Side chains that shape a minibinder for a DUF1652 protein

The binder covers a stretch of beta strand and the neighbouring helical surface on its target, a DUF1652 domain-containing protein from Pseudomonadaceae. This surface mixes exposed backbone with nonpolar, polar and charged side chains. The binder is an 87-residue miniprotein of helices and strands. Every structure and binding outcome described here is computed, not measured.

Target sequence: MTQFRRLDVEAVLHEAYPLFNFSCYREEGGRYSIRLSSQLADMPCTTVVGIHGDELSSAGRVRSLGLELIDSFID

Starting binder sequence: PSEEELKEEIKNYGVNVYYNVEGGPIVKVIIKLLKASDSAIERVINLARSLGGRVERLSSKAILVEISRDKLKEVLIFVRDLMRRLQ

Here is the predicted structure of the unmutated complex.
């Protein structure tokens, strides 16, 4: 419990989806934003806001969120 | 009310809203209605489509809405009013 931080979220997402880049940023009110992009050439980055911390509370939830974001916001 | 005020209020009704911030006129929004019935969610789907939005059901409690940024606020107002009535 001593080191479960934003770094852990990015590490989980990178391990699960190595062809994508994720950066997780903490915002106010227990919300987060995630900037994601494909590592494929010419794919633009997108930033998704409003993510609740509950979505980031376990590795399983983080992986599920990551897939949902990829499917919804990256073609 | 502002979009931020709407998002803060509907959070109290179990509604989570995630969307991209790209500068285009079209926004993609994930709306999770964690406390809503299937019929309530269908009403939101129908409203968003009537405003010109494309809607996909992501799960039993989540939809993906692709809609003009100008119309997103109307969707959120509808969701707020719907969830207020269901309380």
């Amino acid at each position: 419990m001593t080191q479960f931080r934003r770094l852990d979220v990015e590490a989980v997402l990178h391990e699960a989806y190595p062809l994508f880049n994720f950066s997780c940023y903490r915002e106010e009110g227990g919300r987060y934003s995630i900037r994601l992009s494909s590592q494929l050439a010419d794919m633009p980055c997108t930033t998704v806001v409003g993510i609740h911390g509950d979505e980031l509370s376990s590795a399983g939830r983080v992986r599920s969120l990551g897939l949902e974001l990829i499917d919804s916001f990256i073609d | 009310p502002s979009e931020e005020e709407l998002k803060e209020e509907i959070k109290n009704y179990g509604v989570n809203v995630y969307y991209n911030v790209e500068g285009g006129p079209i926004v993609k929004v994930i709306i999770k209605l964690l406390k809503a019935s299937d019929s309530a969610i269908e009403r939101v789907i129908n409203l968003a489509r009537s405003l010109g939005g494309r809607v996909e059901r992501l799960s039993s409690k989540a939809i993906l809405v692709e809609i003009s940024r100008d119309k997103l606020k109307e969707v959120l107002i509808f969701v707020r009013d719907l969830m207020r009535r269901l309380q």

Each variant is built on, and compared with, the reference: the best design so far, initially the starting binder. All mutations are in the binder.

What does Lys28Ala do in the second strand?

Prediction: Computed binding goes down sharply. Lys28 hydrogen-bonds to the backbone of target Ser72 and lies against target Phe73. With alanine, the binder cannot be placed reliably, so the likely cause is only inferred: a methyl group has neither lysine's reach nor its hydrogen-bond donor.

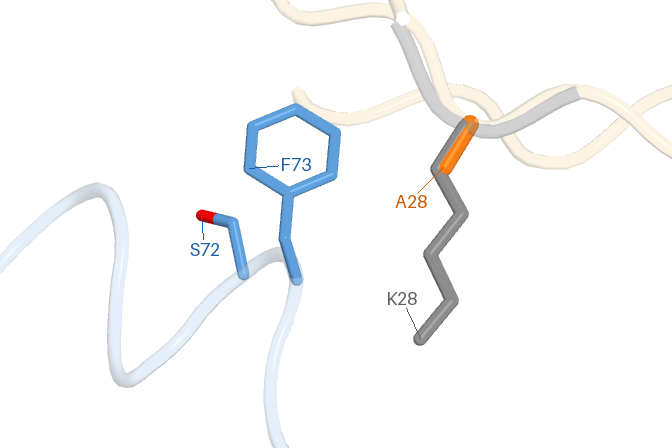
Lys28Ala is overlaid on the reference pose, with the old side chain gray, the new one orange and target Ser72 and Phe73 blue. In every panel, a dashed line is a polar contact in that particular model; the description keeps to bonds found in a majority of the models.

How does Lys32Met, further along that strand, fare?

Prediction: It is expected to reduce affinity greatly. Lys32 forms salt bridges with target Glu55 and Glu68, while the variant has no dependable binding geometry. Methionine is similarly long but neutral, which suggests that the positive charge matters here.

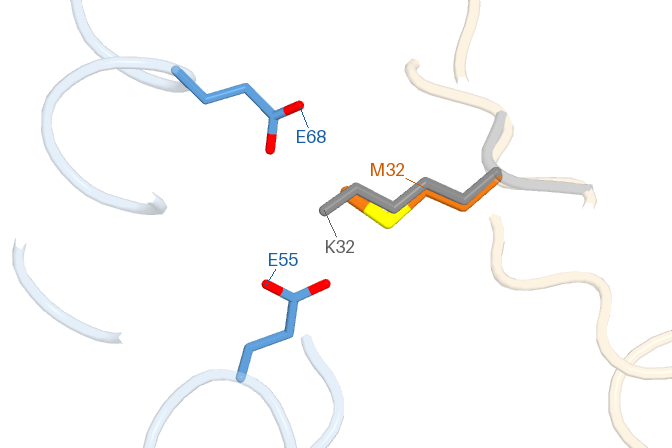
Lys32Met is overlaid on the reference pose beside target Glu55 and Glu68.

What follows from Asn20Glu in the first strand?

Prediction: The mutation is predicted to destabilize the complex severely. Asn20 rests against target Phe73, and with glutamate the binder's placement becomes uncertain. A longer, negatively charged side chain may be hard to accommodate beside that nonpolar ring.

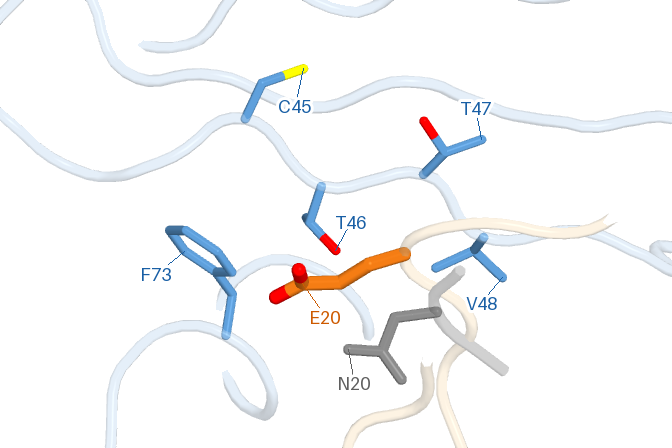
Asn20Glu is shown with target Thr46, Thr47, Val48 and Phe73.

What happens with Glu22Asp, in the loop after the first strand?

Prediction: Predicted affinity increases greatly, and this variant becomes the reference. Both acids touch target Thr46 and hydrogen-bond to it and to the backbone of target Thr47, so the contacts alone do not explain the gain. Aspartate, one methylene shorter, may make the same bonds with less freedom to lose.

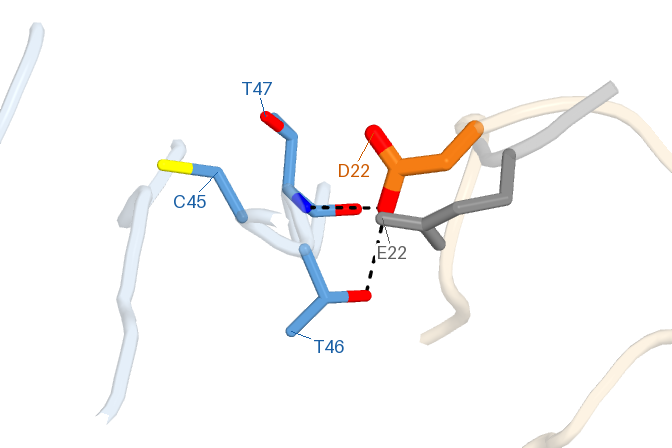
Glu22Asp is shown beside target Cys45, Thr46 and Thr47.

How does the first strand respond to Tyr18Leu?

Prediction: Computed binding falls steeply. Tyr18 lies against target Gly50, Ile51 and Glu55 and hydrogen-bonds to that glutamate. The leucine variant yields no trustworthy complex, plausibly because it lacks both the broad ring and the hydroxyl.

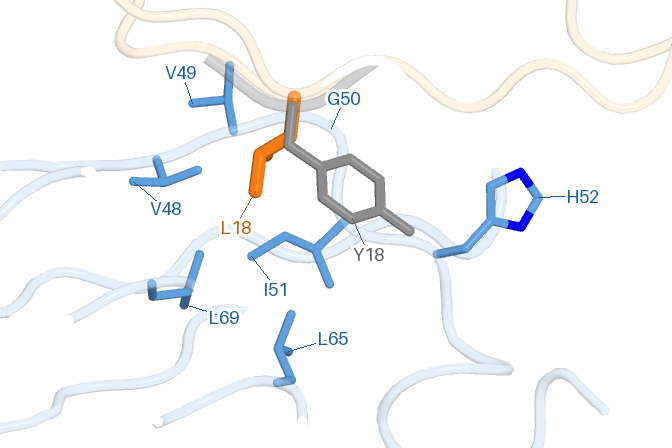
Tyr18Leu is overlaid on the reference pose near target Gly50, Ile51, Leu65 and Leu69.

What is the effect of Leu64Asn in the fourth strand?

Prediction: Predicted affinity decreases. Either residue touches target Ser72, but elsewhere binder Asp22 loses its packing against target Thr46 and its hydrogen bond to the Thr47 backbone. A smaller, more polar residue may seat the binder less well.

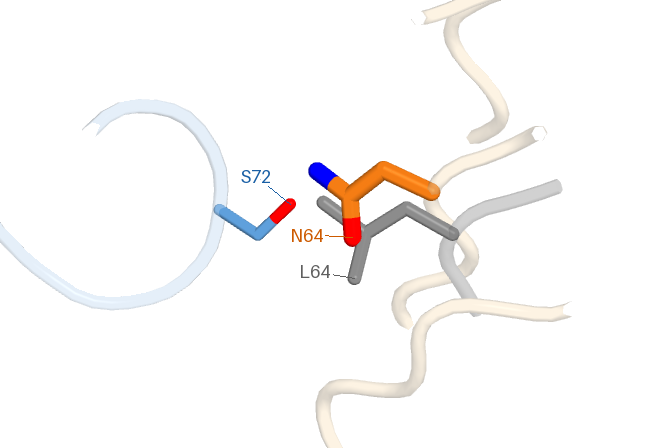
Leu64Asn is shown next to target Ser72.

What does Lys11Tyr do in the first helix?

Prediction: It is expected to enhance affinity, and it joins Asp22 in the reference. Lys11 touches target His52 but sits near the like charge of target Arg31. Tyrosine keeps the histidine contact and hydrogen-bonds to target His52 and Asp54. Less repulsion and the new bonds probably outweigh the loss of a hydrogen bond from binder Asp22 to target Thr46.

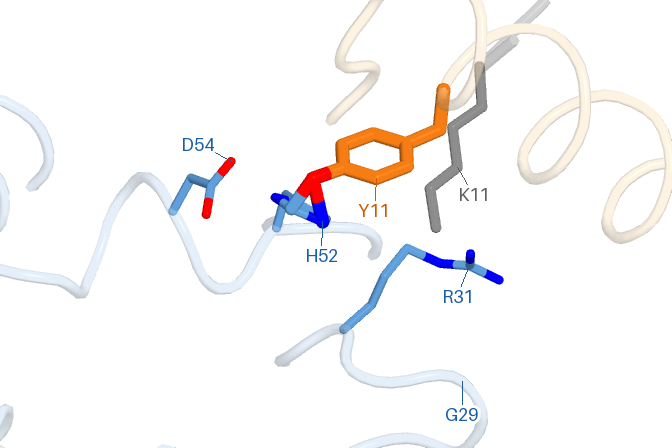
Lys11Tyr is shown among target Gly29, Arg31, His52 and Asp54.

And Glu3Ile, near the start of that helix?

Prediction: Computed binding stays about level, and the reference is retained. Neither side chain makes lasting contact with the target, which may be why the change in chemistry matters so little.

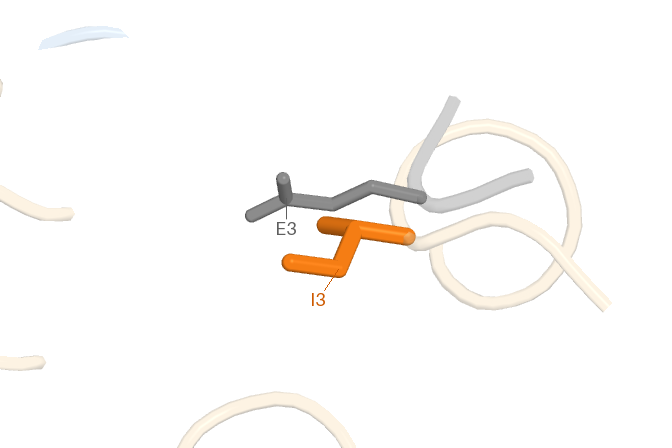
Glu3Ile is shown with no target residue near enough to draw.

How does Ile30Asp fare in the second strand?

Prediction: It is predicted to destabilize the complex. Ile30 nestles against target Glu68, Ser72 and Phe73. Aspartate loses the Ser72 contact and brings a negative charge close to Glu68, a probable source of repulsion. Binder Tyr11 also loses its hydrogen bond to target His52.

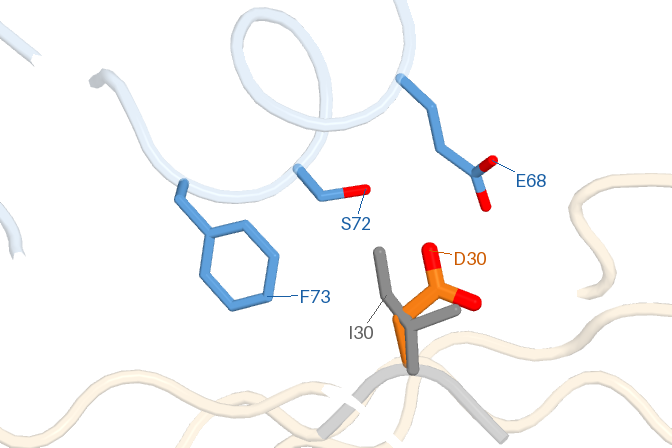
Ile30Asp is shown with target Glu68, Ser72 and Phe73.

What comes of Leu64Phe?

Prediction: Predicted affinity is essentially unchanged, so leucine stays. Phenylalanine meets target Ser72 as leucine does, and its larger ring finds no additional partner.

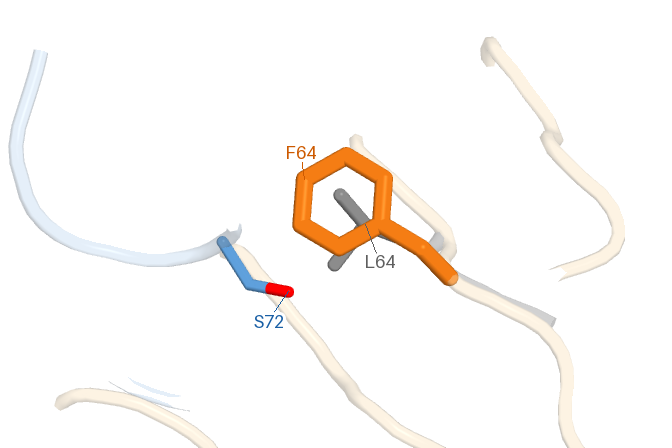
Leu64Phe is shown beside target Ser72.

What does Asp22Ser do in the loop?

Prediction: Computed binding goes down. Asp22 touches target Thr46 and hydrogen-bonds to the Thr47 backbone, whereas serine keeps no steady hold, perhaps because it is too short. Binder Tyr18 also shifts its hydrogen bond from target Glu55 to Glu68.

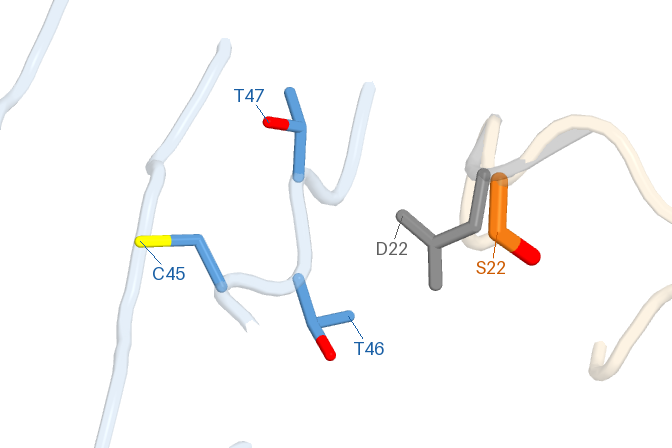
Asp22Ser is shown with target Cys45, Thr46 and Thr47.

How does Ile30Asn compare with the reference?

Prediction: It is expected to reduce affinity. Asparagine only grazes target Glu68 and Ser72 and gives up isoleucine's contact with Phe73, while the contacts of binder Tyr11 and Tyr18 also change. Since neutral asparagine falls short as aspartate does, lost nonpolar packing seems a likelier shared cause than charge.

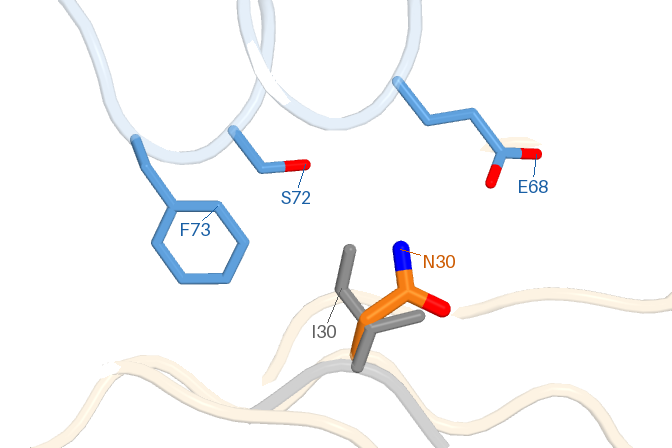
Ile30Asn is shown near target Glu68, Ser72 and Phe73.

What happens when Glu3Ile and Lys7Gln in the first helix are combined with Ile30Val?

Prediction: The combination is predicted to stabilize the complex, and all three mutations enter the reference. Position 3 still has no regular target contact. Gln7 removes a positive charge near target Arg31 and only brushes Arg31 and Gly50. Val30 keeps the nonpolar contact with target Phe73 but lets go of Glu68 and Ser72.

Binder Tyr18 now reaches target Val48 and Leu69 and hydrogen-bonds to Glu68 instead of Glu55. A similar shift accompanies Ile30Asn, so it is no guarantee of a gain. Meanwhile, binder Glu4 loses its salt bridge to target Arg31, and binder Tyr11 its hydrogen bond to target His52. Reduced repulsion and repacking may both help, but no single mutation can be credited, and Glu3Ile alone makes little difference.

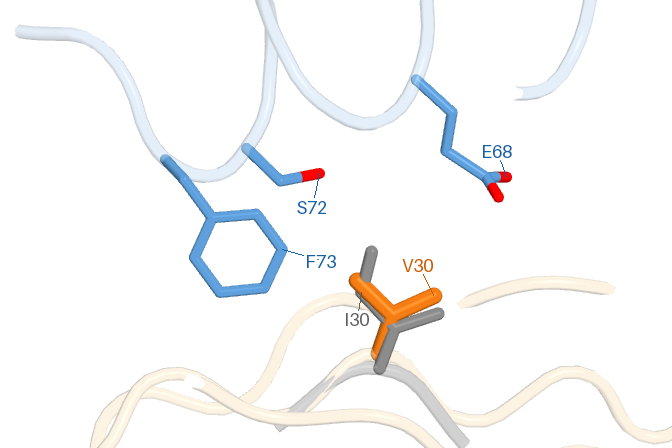
Ile30Val is shown with target Glu68, Ser72 and Phe73.

What does Leu64Phe do on this new reference?

Prediction: Computed binding again holds about steady, and the mutation is not kept. The contact with target Ser72 persists. Binder Asp22 loses packing and a hydrogen bond with target Thr47 but retains its bond to that residue's backbone.

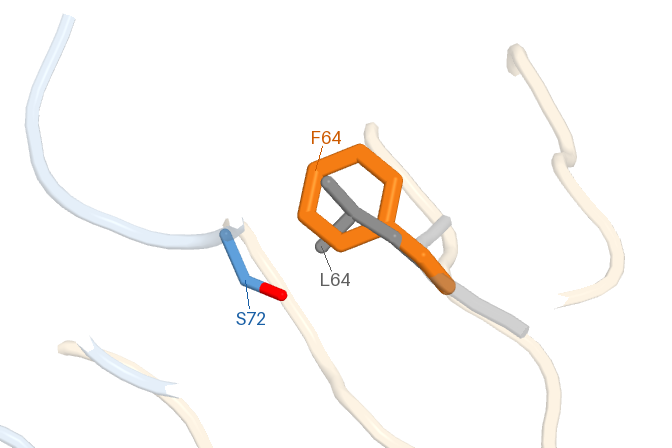
Leu64Phe is shown next to target Ser72.

And Leu64Tyr at the same position?

Prediction: No appreciable change in affinity is expected, and leucine remains. Tyrosine also rests on target Ser72, with no new bond to the target from its hydroxyl. Large, mostly nonpolar side chains appear roughly interchangeable here.

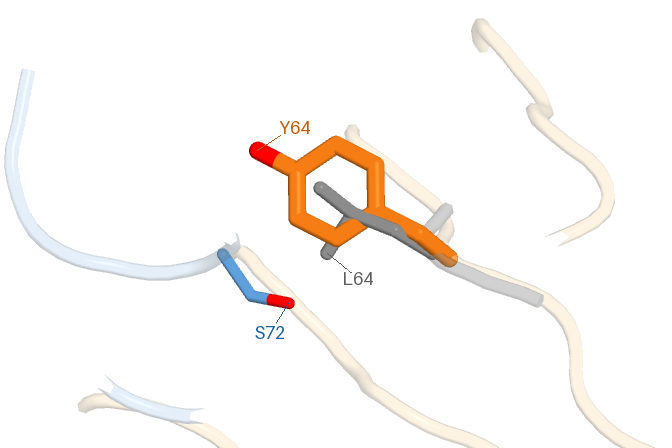
Leu64Tyr is shown beside target Ser72.

What is the effect of Leu72Phe in the binder's third helix?

Prediction: Predicted affinity is about the same, and the reference stands. Neither residue consistently touches the target. Binder Asp22 again loosens its contact with target Thr47 while keeping the backbone bond.

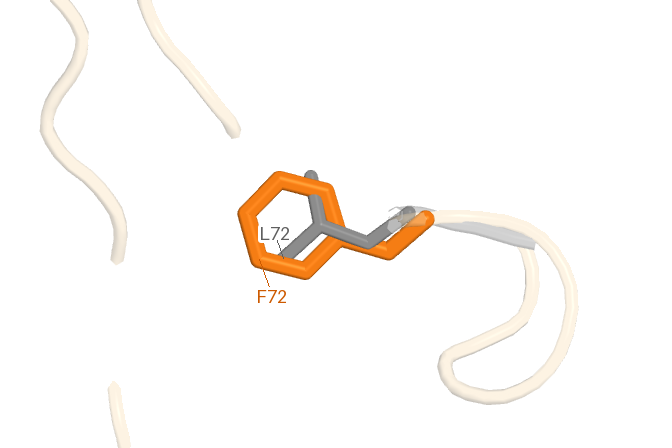
Leu72Phe is shown with no target residue within drawing distance.

How do Tyr11Ile in the first helix and Val21Ala and Asp22Asn in the loop fare together?

Prediction: Predicted affinity decreases sharply. Ile11 still touches target His52 but loses tyrosine's packing and hydrogen bond with target Asp54. Ala21 preserves valine's backbone hydrogen bond to target Thr47 and its contacts with Thr47 and Val49. Asn22 loses aspartate's hold on target Thr46 and Thr47. Binder Lys28 regains its bond to the backbone of target Ser72, evidently without compensating. The losses at positions 11 and 22 are plausible causes, though the three effects cannot be separated.

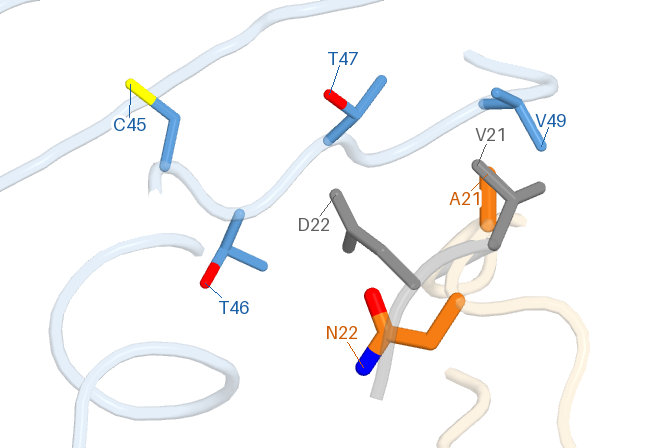
Val21Ala and Asp22Asn are shown with target Cys45, Thr46, Thr47 and Val49.

The best design overall carries Glu3Ile, Lys7Gln, Lys11Tyr, Glu22Asp and Ile30Val. Its computed binding is far better than that of the starting binder, and its interface is modelled with confidence.

Final binder sequence: PSIEELQEEIYNYGVNVYYNVDGGPIVKVVIKLLKASDSAIERVINLARSLGGRVERLSSKAILVEISRDKLKEVLIFVRDLMRRLQ

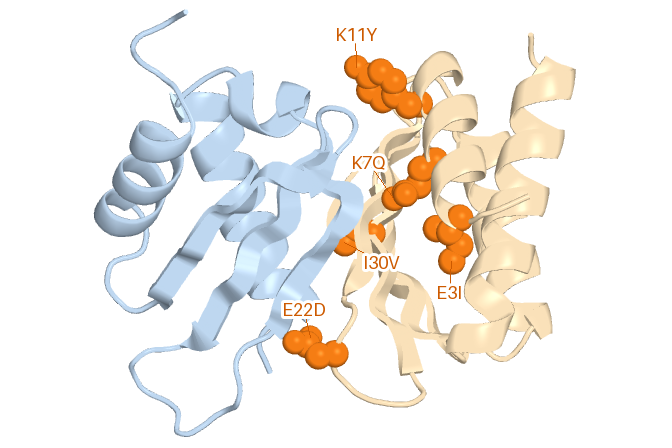
The final complex is shown with the target pale blue, the binder pale orange and the side chains that differ from the start as orange spheres.

What does this target want from a binder?

The predictions favor backbone pairing of binder Tyr19 and Val21 with target Val49 and Thr47, flanked by well-matched side chains. On the binder, these are a tyrosine at 18 for broad packing and a hydrogen bond, a lysine at 32 to pair with target Glu55 and Glu68, and an aspartate at 22 to grip the Thr47 backbone. Tyrosine at 11 suits target His52 and Asp54, while binder Glu8 pairs with target Arg31. Around target Phe73, the favored binder residues are Asn20, the long Lys28 and a branched nonpolar residue at 30. Binder position 64 accepts leucine or an aromatic ring.

The predictions argue against trimming binder positions 18 or 28, neutralizing 32, placing glutamate at 20, swapping the aspartate at 22 for glutamate or serine, and putting small polar residues at 30 or 64. More tentatively, they favor keeping positive charge away from target Arg31.